# Shaping a minibinder for bacteriophage lambda head decoration protein D

The target is bacteriophage lambda head decoration protein D from Alphaproteobacteria, or possibly one domain of it: MQYFTDVLTLTAIPTTTWEALDLVGFDDAKVTADDAPVKGVAKHPCTVIGDPTAVMVVGVARVRARGVVTKGAKLISAAAGGVKVAGATPANVFATALTAAADGEFVDILVR

The starting design is an 80-residue minibinder: SDYRIRQLVDEVLRLAEKYDLHRDRNFSRRFSYLVNTRDARKLRYARLQWFEGNPFQQMELEDVNRAWRLMQEIIEELEA

Backbone model:
Amino acid sequence: MQYFTDVLTLTAIPTTTWEALDLVGFDDAKVTADDAPVKGVAKHPCTVIGDPTAVMVVGVARVRARGVVTKGAKLISAAAGGVKVAGATPANVFATALTAAADGEFVDILVR
Amino acid sequence: SDYRIRQLVDEVLRLAEKYDLHRDRNFSRRFSYLVNTRDARKLRYARLQWFEGNPFQQMELEDVNRAWRLMQEIIEELEA
């Protein structure tokens, strides 16, 4: 199972811990809210706050869907982790679905 | 301790075997070498390279997270 086809990966200096594929905000913290600003997707865990880590900021990632995701949907962060389809008035659309997924399944997302 | 390091190394090598990472000509040999020489700094650097690369992207997510944590425990034992 291939999780990343990255175009651009940046180094983060984490302020929280996270697991691989967690969403990372511009504050270098794990995203834990719906429709939060998203810098990118964690390429590997962060187990020590302050250790430099890799975050994909542009590219294709495979992440968990929360709720049904349709191909082509605009995506926002989900509080429970992963992504969900944006509602009517999203503040922080950050990705587009490249595949469809049922709740809890993996979905391929384009982050640009 | 050396006993704990050996336990952790064995767990990492079992994961490598599960995913045929031994067929990557460098992983198990380089991993064992860096641990045996107690080179925590180089092990930290190698870990970044391994987890950013395609062989580790083929692992199940639970095992990616577990492998990272095991290597972190090894690094901390080497630095203690």
């Amino acid at each position: 199972m291939q999780y990343f086809t990255d175009v651009l990966t940046l180094t983060a200096i984490p302020t929280t811990t996270w697991e691989a594929l967690d969403l990372v905000g511009f504050d270098d913290a794990k995203v834990t809210a719906d429709d939060a600003p998203v810098k990118g997707v964690a390429k590997h865990p962060c187990t020590v706050i302050g250790d430099p880590t890799a975050v994909m900021v542009v590219g294709v990632a495979r992440v968990r869907a929360r709720g049904v995701v349709t191909k082509g949907a605009k995506l926002i962060s989900a509080a429970a982790g992963g992504v969900k389809v944006a509602g009517a008035t999203p503040a922080n659309v950050f990705a587009t679905a490249l595949t469809a997924a049922a709740d809890g399944e993996f979905v391929d997302i384009l982050v640009r | 301790s050396d006993y704990r390091i050996r336990q952790l190394v064995d767990e990492v090598l079992r994961l490598a075997e599960k995913y045929d990472l031994h067929r990557d000509r460098n992983f198990s040999r380089r991993f064992s070498y860096l641990v045996n020489t107690r080179d925590a700094r180089k092990l930290r650097y190698a870990r970044l390279q391994w987890f950013e690369g395609n062989p580790f992207q083929q692992m199940e997510l639970e095992d990616v997270n577990r492998a990272w944590r095991l290597m972190q425990e090894i690094i901390e034992e080497l630095e203690a």

The binder faces the site with helices 3 and 4 and their connecting loop. Its L48, F51 and W68 gather around target H44, while its L61 lies against target A20 and L21. Binder R44 and R69 form salt bridges with target D51 and E19, respectively, and the loop meets target Y3 and F4.

All structures and binding effects here, however believable, are computed rather than measured. Each mutant is made from the best design so far and compared with it.

## Mutant 1

Would Q to N at position 57, with Q to F at position 72, outcompete the starting design? No, it is predicted to lose badly.

The original glutamines touch target F4 and V48, respectively. The mutant cannot be placed reliably on the target, and neither mutation can be singled out.

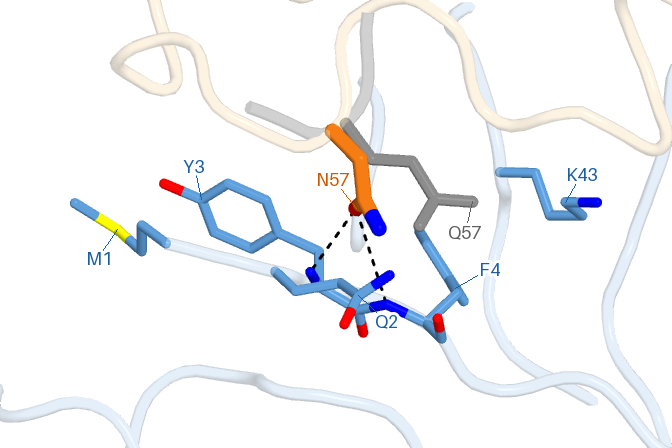
Q to N at position 57 is shown near target Y3, F4 and K43, with the old side chain gray, the new one orange and target residues blue. Throughout, dashed lines are the polar contacts of just the one model drawn; the text counts only contacts that most of the models share.

## Mutant 2

Does W to H at position 68 damage the interface? Yes, binding is expected to suffer.

The tryptophan covers target H44, P45 and T47 and hydrogen-bonds to T47. With histidine, the binder's placement becomes uncertain, perhaps because the smaller, more polar ring covers this patch poorly.

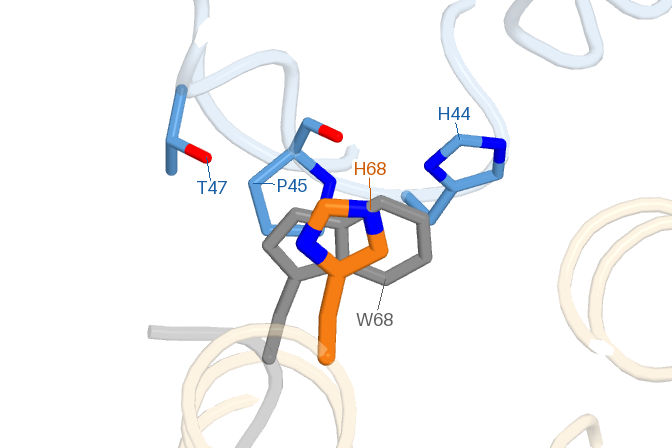
W to H at position 68 appears beside target H44, P45 and T47.

## Mutant 3

How does F to R at position 51 compare with the starting design? Its predicted affinity falls far short.

The phenylalanine rests against target H44, whereas arginine yields no dependable binding arrangement. A flexible, charged side chain probably substitutes poorly for a nonpolar ring here.

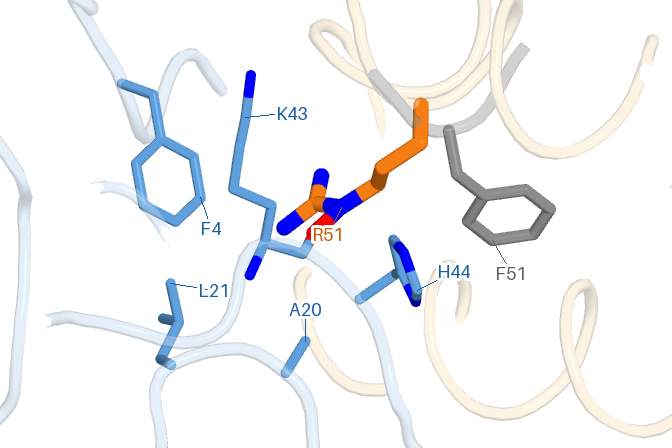
F to R at position 51 appears near target L21, K43 and H44.

## Mutant 4

Would E to D at position 52, with E to Q at position 76, outcompete the starting design? Probably not; they are modelled as evenly matched.

Binder E52 touches target A54, while the shorter D52 forms a salt bridge and a backbone hydrogen bond with target K43. Position 76 loses only a glancing contact with target V48. These changes may balance out, and neither is kept.

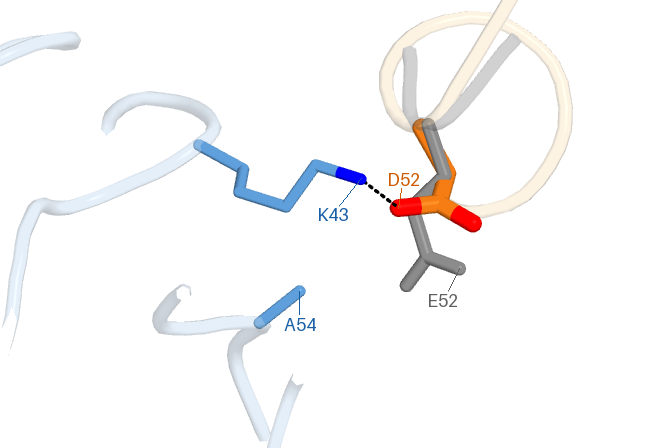
E to D at position 52 appears with target K43 and A54.

## Mutant 5

Do R to K at position 44, R to V at position 47 and L to E at position 61 damage the interface? Yes, predicted binding suffers severely.

Beforehand, binder R44 pairs with target D51, which binder R47 grazes. Binder L61 contacts target A20 and L21 and makes a backbone hydrogen bond to target Y3. No convincing complex emerges afterward. Placing a charge against that hydrophobic patch is one plausible cause, though it is not tested alone.

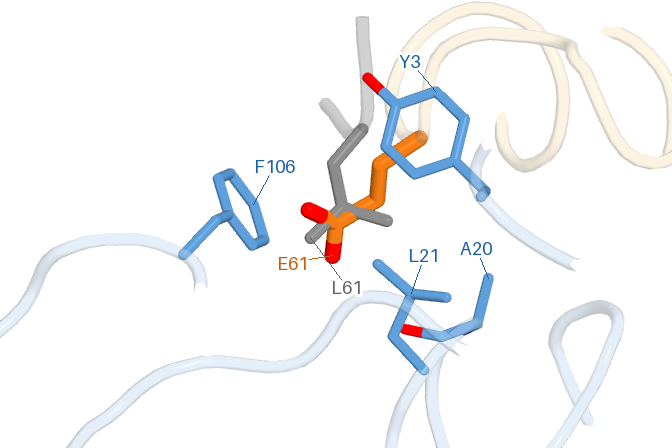
L to E at position 61 appears near target Y3, A20 and L21.

## Mutant 6

How does the design fare with Q to I at position 57, M to D at position 59 and W to Q at position 68? Its computed affinity drops sharply.

Binder Q57 touches target F4, binder M59 makes a backbone hydrogen bond to target Y3, and the tryptophan covers target H44, P45 and T47. The mutant has no reliable placement. Losing the ring may contribute, as mutant 2 suggests.

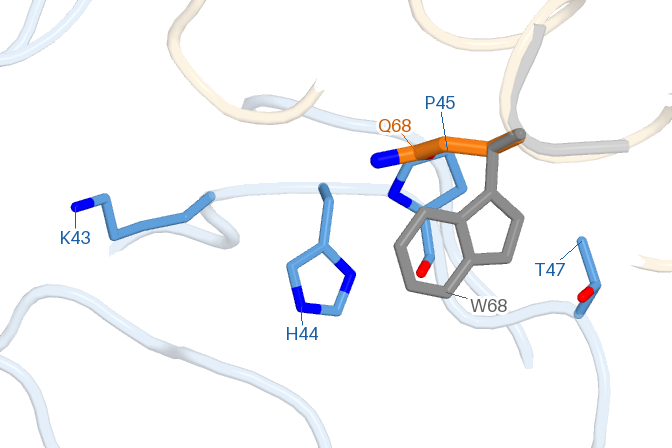
W to Q at position 68 is overlaid on the earlier pose, near target H44, P45 and T47.

## Mutant 7

Would W to Y at position 68 outcompete the starting design? Yes, it is predicted to, and it becomes the best design so far.

Tyrosine preserves the packing against target H44, P45 and T47 and the hydrogen bond to T47, adding another to that residue's backbone. A ring tipped with a hydroxyl, which both donates and accepts hydrogen bonds, seems well suited here.

Elsewhere, binder R47 gains a salt bridge with target D51, and binder L48 reaches target T11 and P52. Binder M59 and L61 lose their backbone hydrogen bonds to target Y3, and L61 leaves target A20.

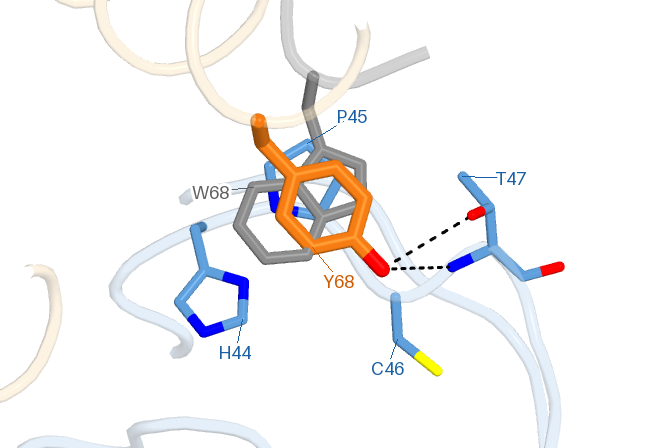
W to Y at position 68 appears beside target H44, P45, C46 and T47.

## Mutant 8

Do R to P at position 47, L to F at position 48 and E to R at position 60 harm the interface? Yes, modelled binding suffers greatly.

The original residues supply a salt bridge to target D51, packing around target P52 and a hydrogen bond to the backbone of target M1, respectively. The mutant finds no trustworthy fit. Proline may distort helix 3, phenylalanine may crowd the surface, or the charge reversal may hurt.

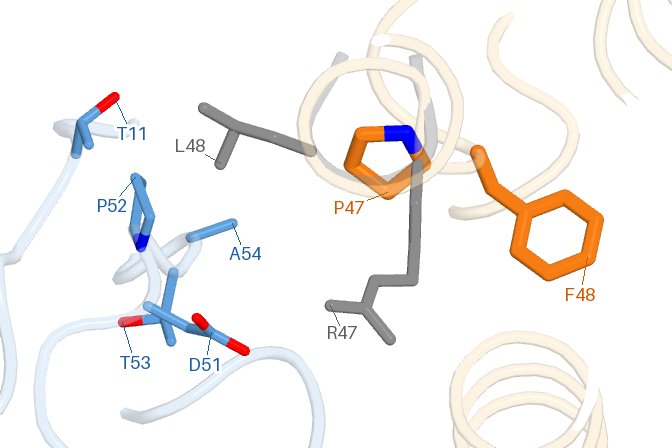
R to P at position 47 and L to F at position 48 are overlaid on the earlier pose, near target D51, P52 and T53.

## Mutant 9

How does F to Y at position 51, with L to F at position 61, compare with the best design so far? It falls short in predicted affinity.

Position 51 still engages target K43 and H44, and position 61 keeps target Y3 and L21 while adding A20. The contacts do not explain the decline.

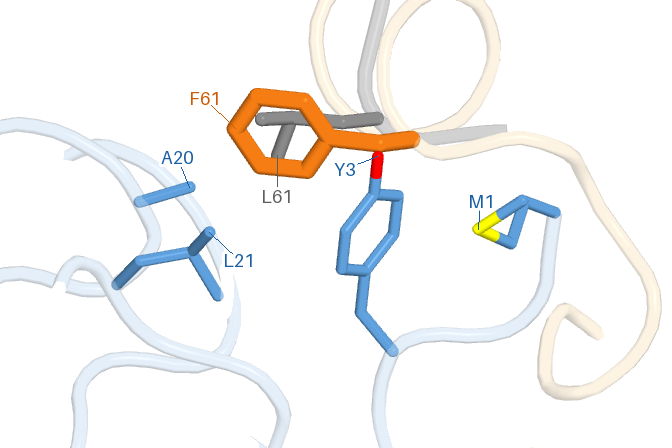
L to F at position 61 appears near target Y3, A20 and L21.

## Mutant 10

Would L to A at position 48, with Q to N at position 57, outcompete the best design so far? Yes, it is expected to, and both mutations carry forward.

Leucine touches target T11, P52, T53 and A54; alanine touches only T53. Binder R44 now reaches target P52, perhaps because the smaller side chain lets helix 3 settle closer. Binder N57 keeps a hydrogen bond to target D6 and adds one to K43, packing against F4 and a backbone-to-backbone bond with Y3. This mutant alone cannot assign the credit.

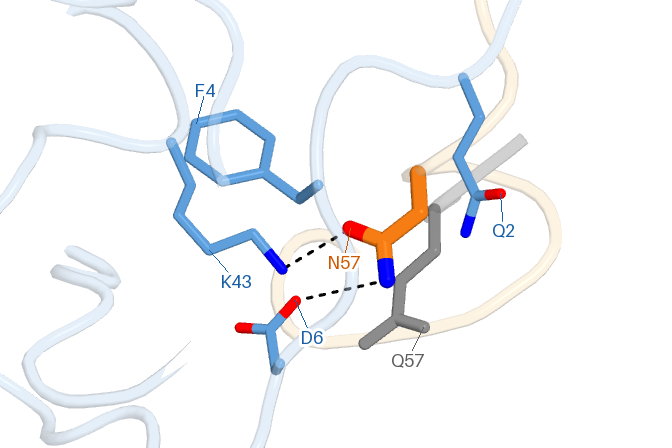
Q to N at position 57 appears near target F4, D6 and K43.

## Mutant 11

Does R to Y at position 69 damage the interface? No, predicted binding holds about level.

By now, binder R69 has no consistent target partner. Tyrosine lays its ring against target P45 and T47, but the added contact brings no clear benefit, so arginine stays.

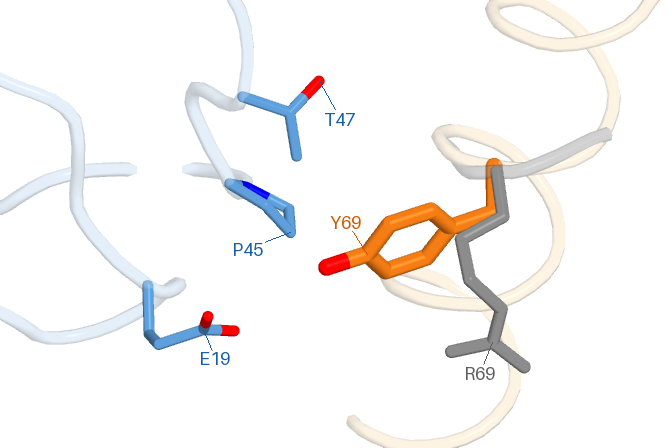
R to Y at position 69 appears with target E19, P45 and T47.

## Mutant 12

How does E to W at position 60 compare with the best design so far? Its computed affinity is far lower.

The loop glutamate lies against target M1, whereas tryptophan finds no lasting contact. Binder E52 and N57 lose backbone hydrogen bonds to target K43 and Y3, although binder R44 gains packing against target D51. Replacing an acid with a bulky ring may unsettle the loop.

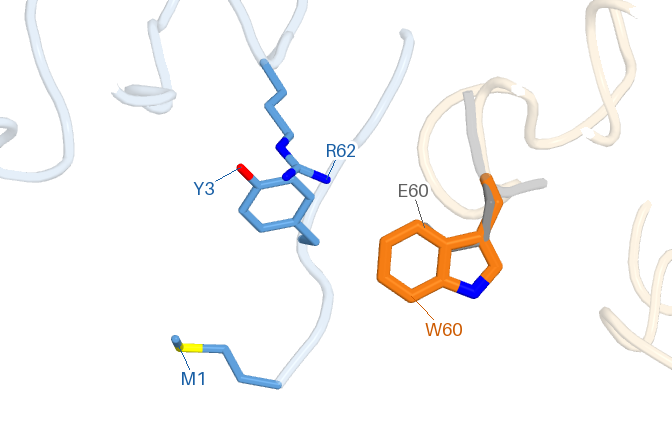
E to W at position 60 appears with target M1, Y3 and R62.

## Mutant 13

Would Q to D at position 58, with R to Y at position 69, outcompete the best design so far? Probably not; their predicted binding is similar, and neither mutation is kept.

Either residue at position 58 only brushes target M1 and Q2. The tyrosine gains contact with target T47, while binder N57 loses its hold on target Y3 and F4.

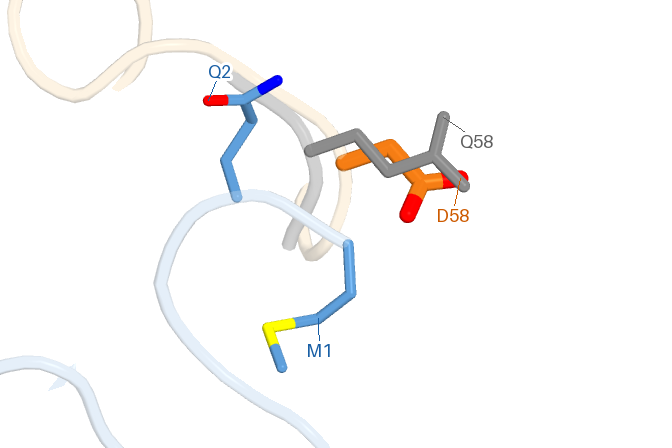
Q to D at position 58 appears beside target M1 and Q2.

## Mutant 14

Do Y to M at position 68 and Q to K at position 72 weaken the interface? Yes, binding is expected to suffer.

Methionine still touches target H44 and P45 but loses the packing and hydrogen bonds with T47. Lysine makes fuller contact with target T47 and V48, while binder N57 loses target Y3 and F4. Removing the tyrosine is the likelier cause, though it is not isolated.

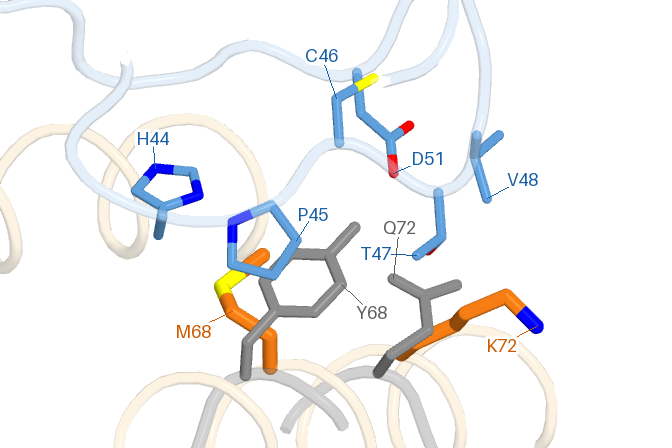
Y to M at position 68 and Q to K at position 72 appear near target H44, P45, T47 and V48.

## Mutant 15

How does E to D at position 60 compare with the best design so far? It matches closely in predicted affinity, and glutamate stays.

The shorter aspartate merely grazes target M1 and Y3, and binder N57 again loses target Y3 and F4. Set beside mutant 12, this suggests that negative charge or modest size matters more than close packing against target M1.

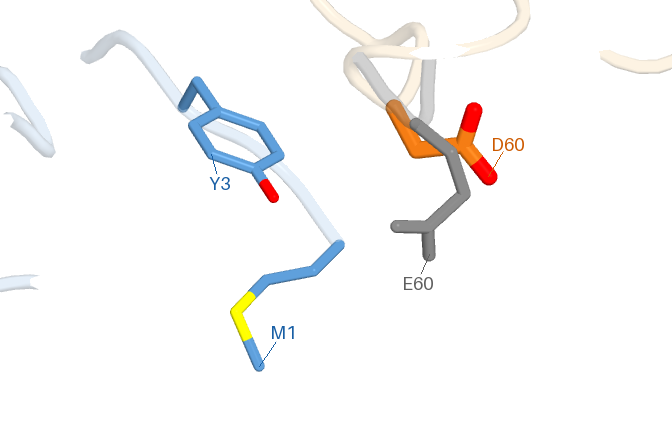
E to D at position 60 appears beside target M1 and Y3.

## Mutant 16

Would N to Q at position 57 outcompete the best design so far? Probably not; they are computed to be evenly matched, so asparagine stays.

Glutamine keeps the hydrogen bond to target D6 but gives up Y3, F4 and K43. Since this reversal changes little, alanine at binder position 48 probably accounts for the gain in mutant 10.

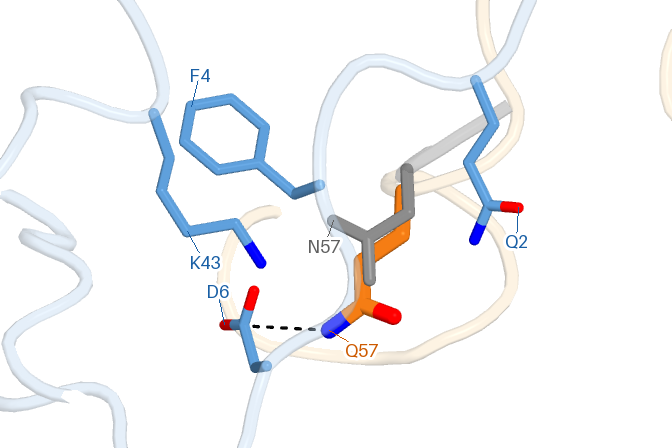
N to Q at position 57 appears near target F4, D6 and K43.

## Mutant 17

Do M to L at position 59, V to I at position 64 and R to Y at position 69 damage the interface? No, they are predicted to benefit binding, and all three carry forward.

Position 59 remains marginal, skimming target Y3. Isoleucine, like valine, rests against target H44, and tyrosine adds target P45 and T47. Binder N57 loses target Y3 and F4. Because the tyrosine alone is neutral, the gain probably needs at least one other mutation; the larger isoleucine may fill its space better.

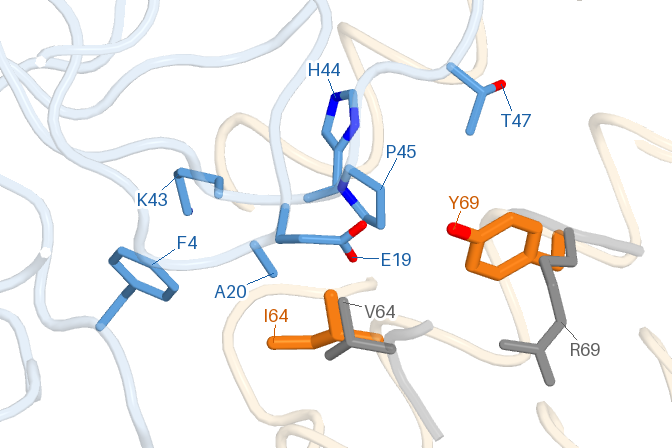
V to I at position 64 and R to Y at position 69 appear near target H44, P45 and T47.

## Mutant 18

How does the design fare with L to G at position 61, I to A at position 64 and Y to R at position 68? Its predicted affinity falls far short of the best design so far.

The replaced helix 4 residues together cover target Y3, L21, H44, P45 and T47, and no credible complex emerges without them. Lost hydrophobic surface is a likely reason, and glycine may also loosen the helix.

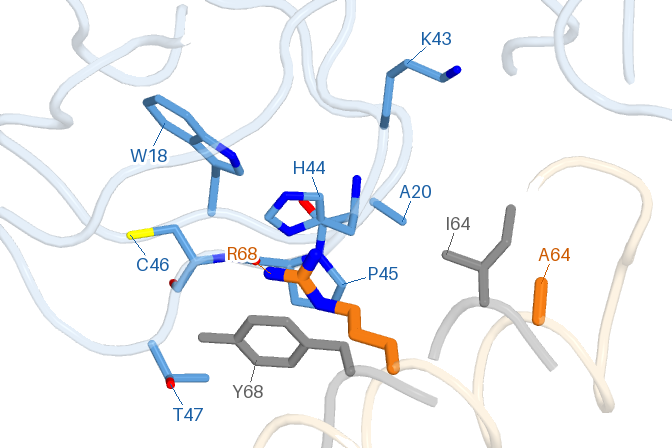
I to A at position 64 and Y to R at position 68 are overlaid on the earlier pose, near target H44, P45 and T47.

## What this target wants

The best design overall is mutant 17, predicted to bind far better than the start: SDYRIRQLVDEVLRLAEKYDLHRDRNFSRRFSYLVNTRDARKLRYARAQWFEGNPFNQLELEDINRAYYLMQEIIEELEA

It carries A48, N57, L59, I64, Y68 and Y69, and its interface is modelled with confidence.

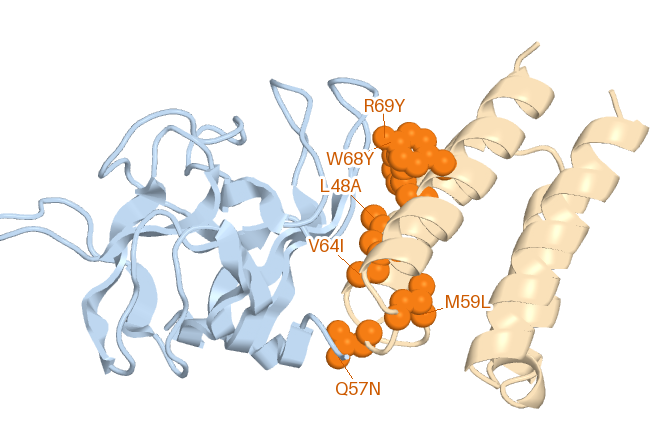
The final complex shows the target in pale blue, the binder in pale orange and the side chains that differ from the start as orange spheres.

The predictions favor a hydrophobic cluster around target H44, formed by binder F51, I64 and Y68. Tyrosine is the best residue tried at position 68, combining a ring with hydrogen bonds to target T47. Nearby, they favor leucine at position 61 against target Y3 and L21.

On helix 3, the favored design has a small residue at position 48, arginines at 44 and 47 facing target D51, and an acid at 52 near target K43. In the loop, either acid suits position 60, and either asparagine or glutamine suits 57.

The predictions argue against arginine at binder position 51, histidine at 68 and tryptophan at 60. Less certainly, since the evidence comes from combined mutations, they also disfavor replacing binder L61, removing the ring at 68, or putting proline or extra bulk into helix 3.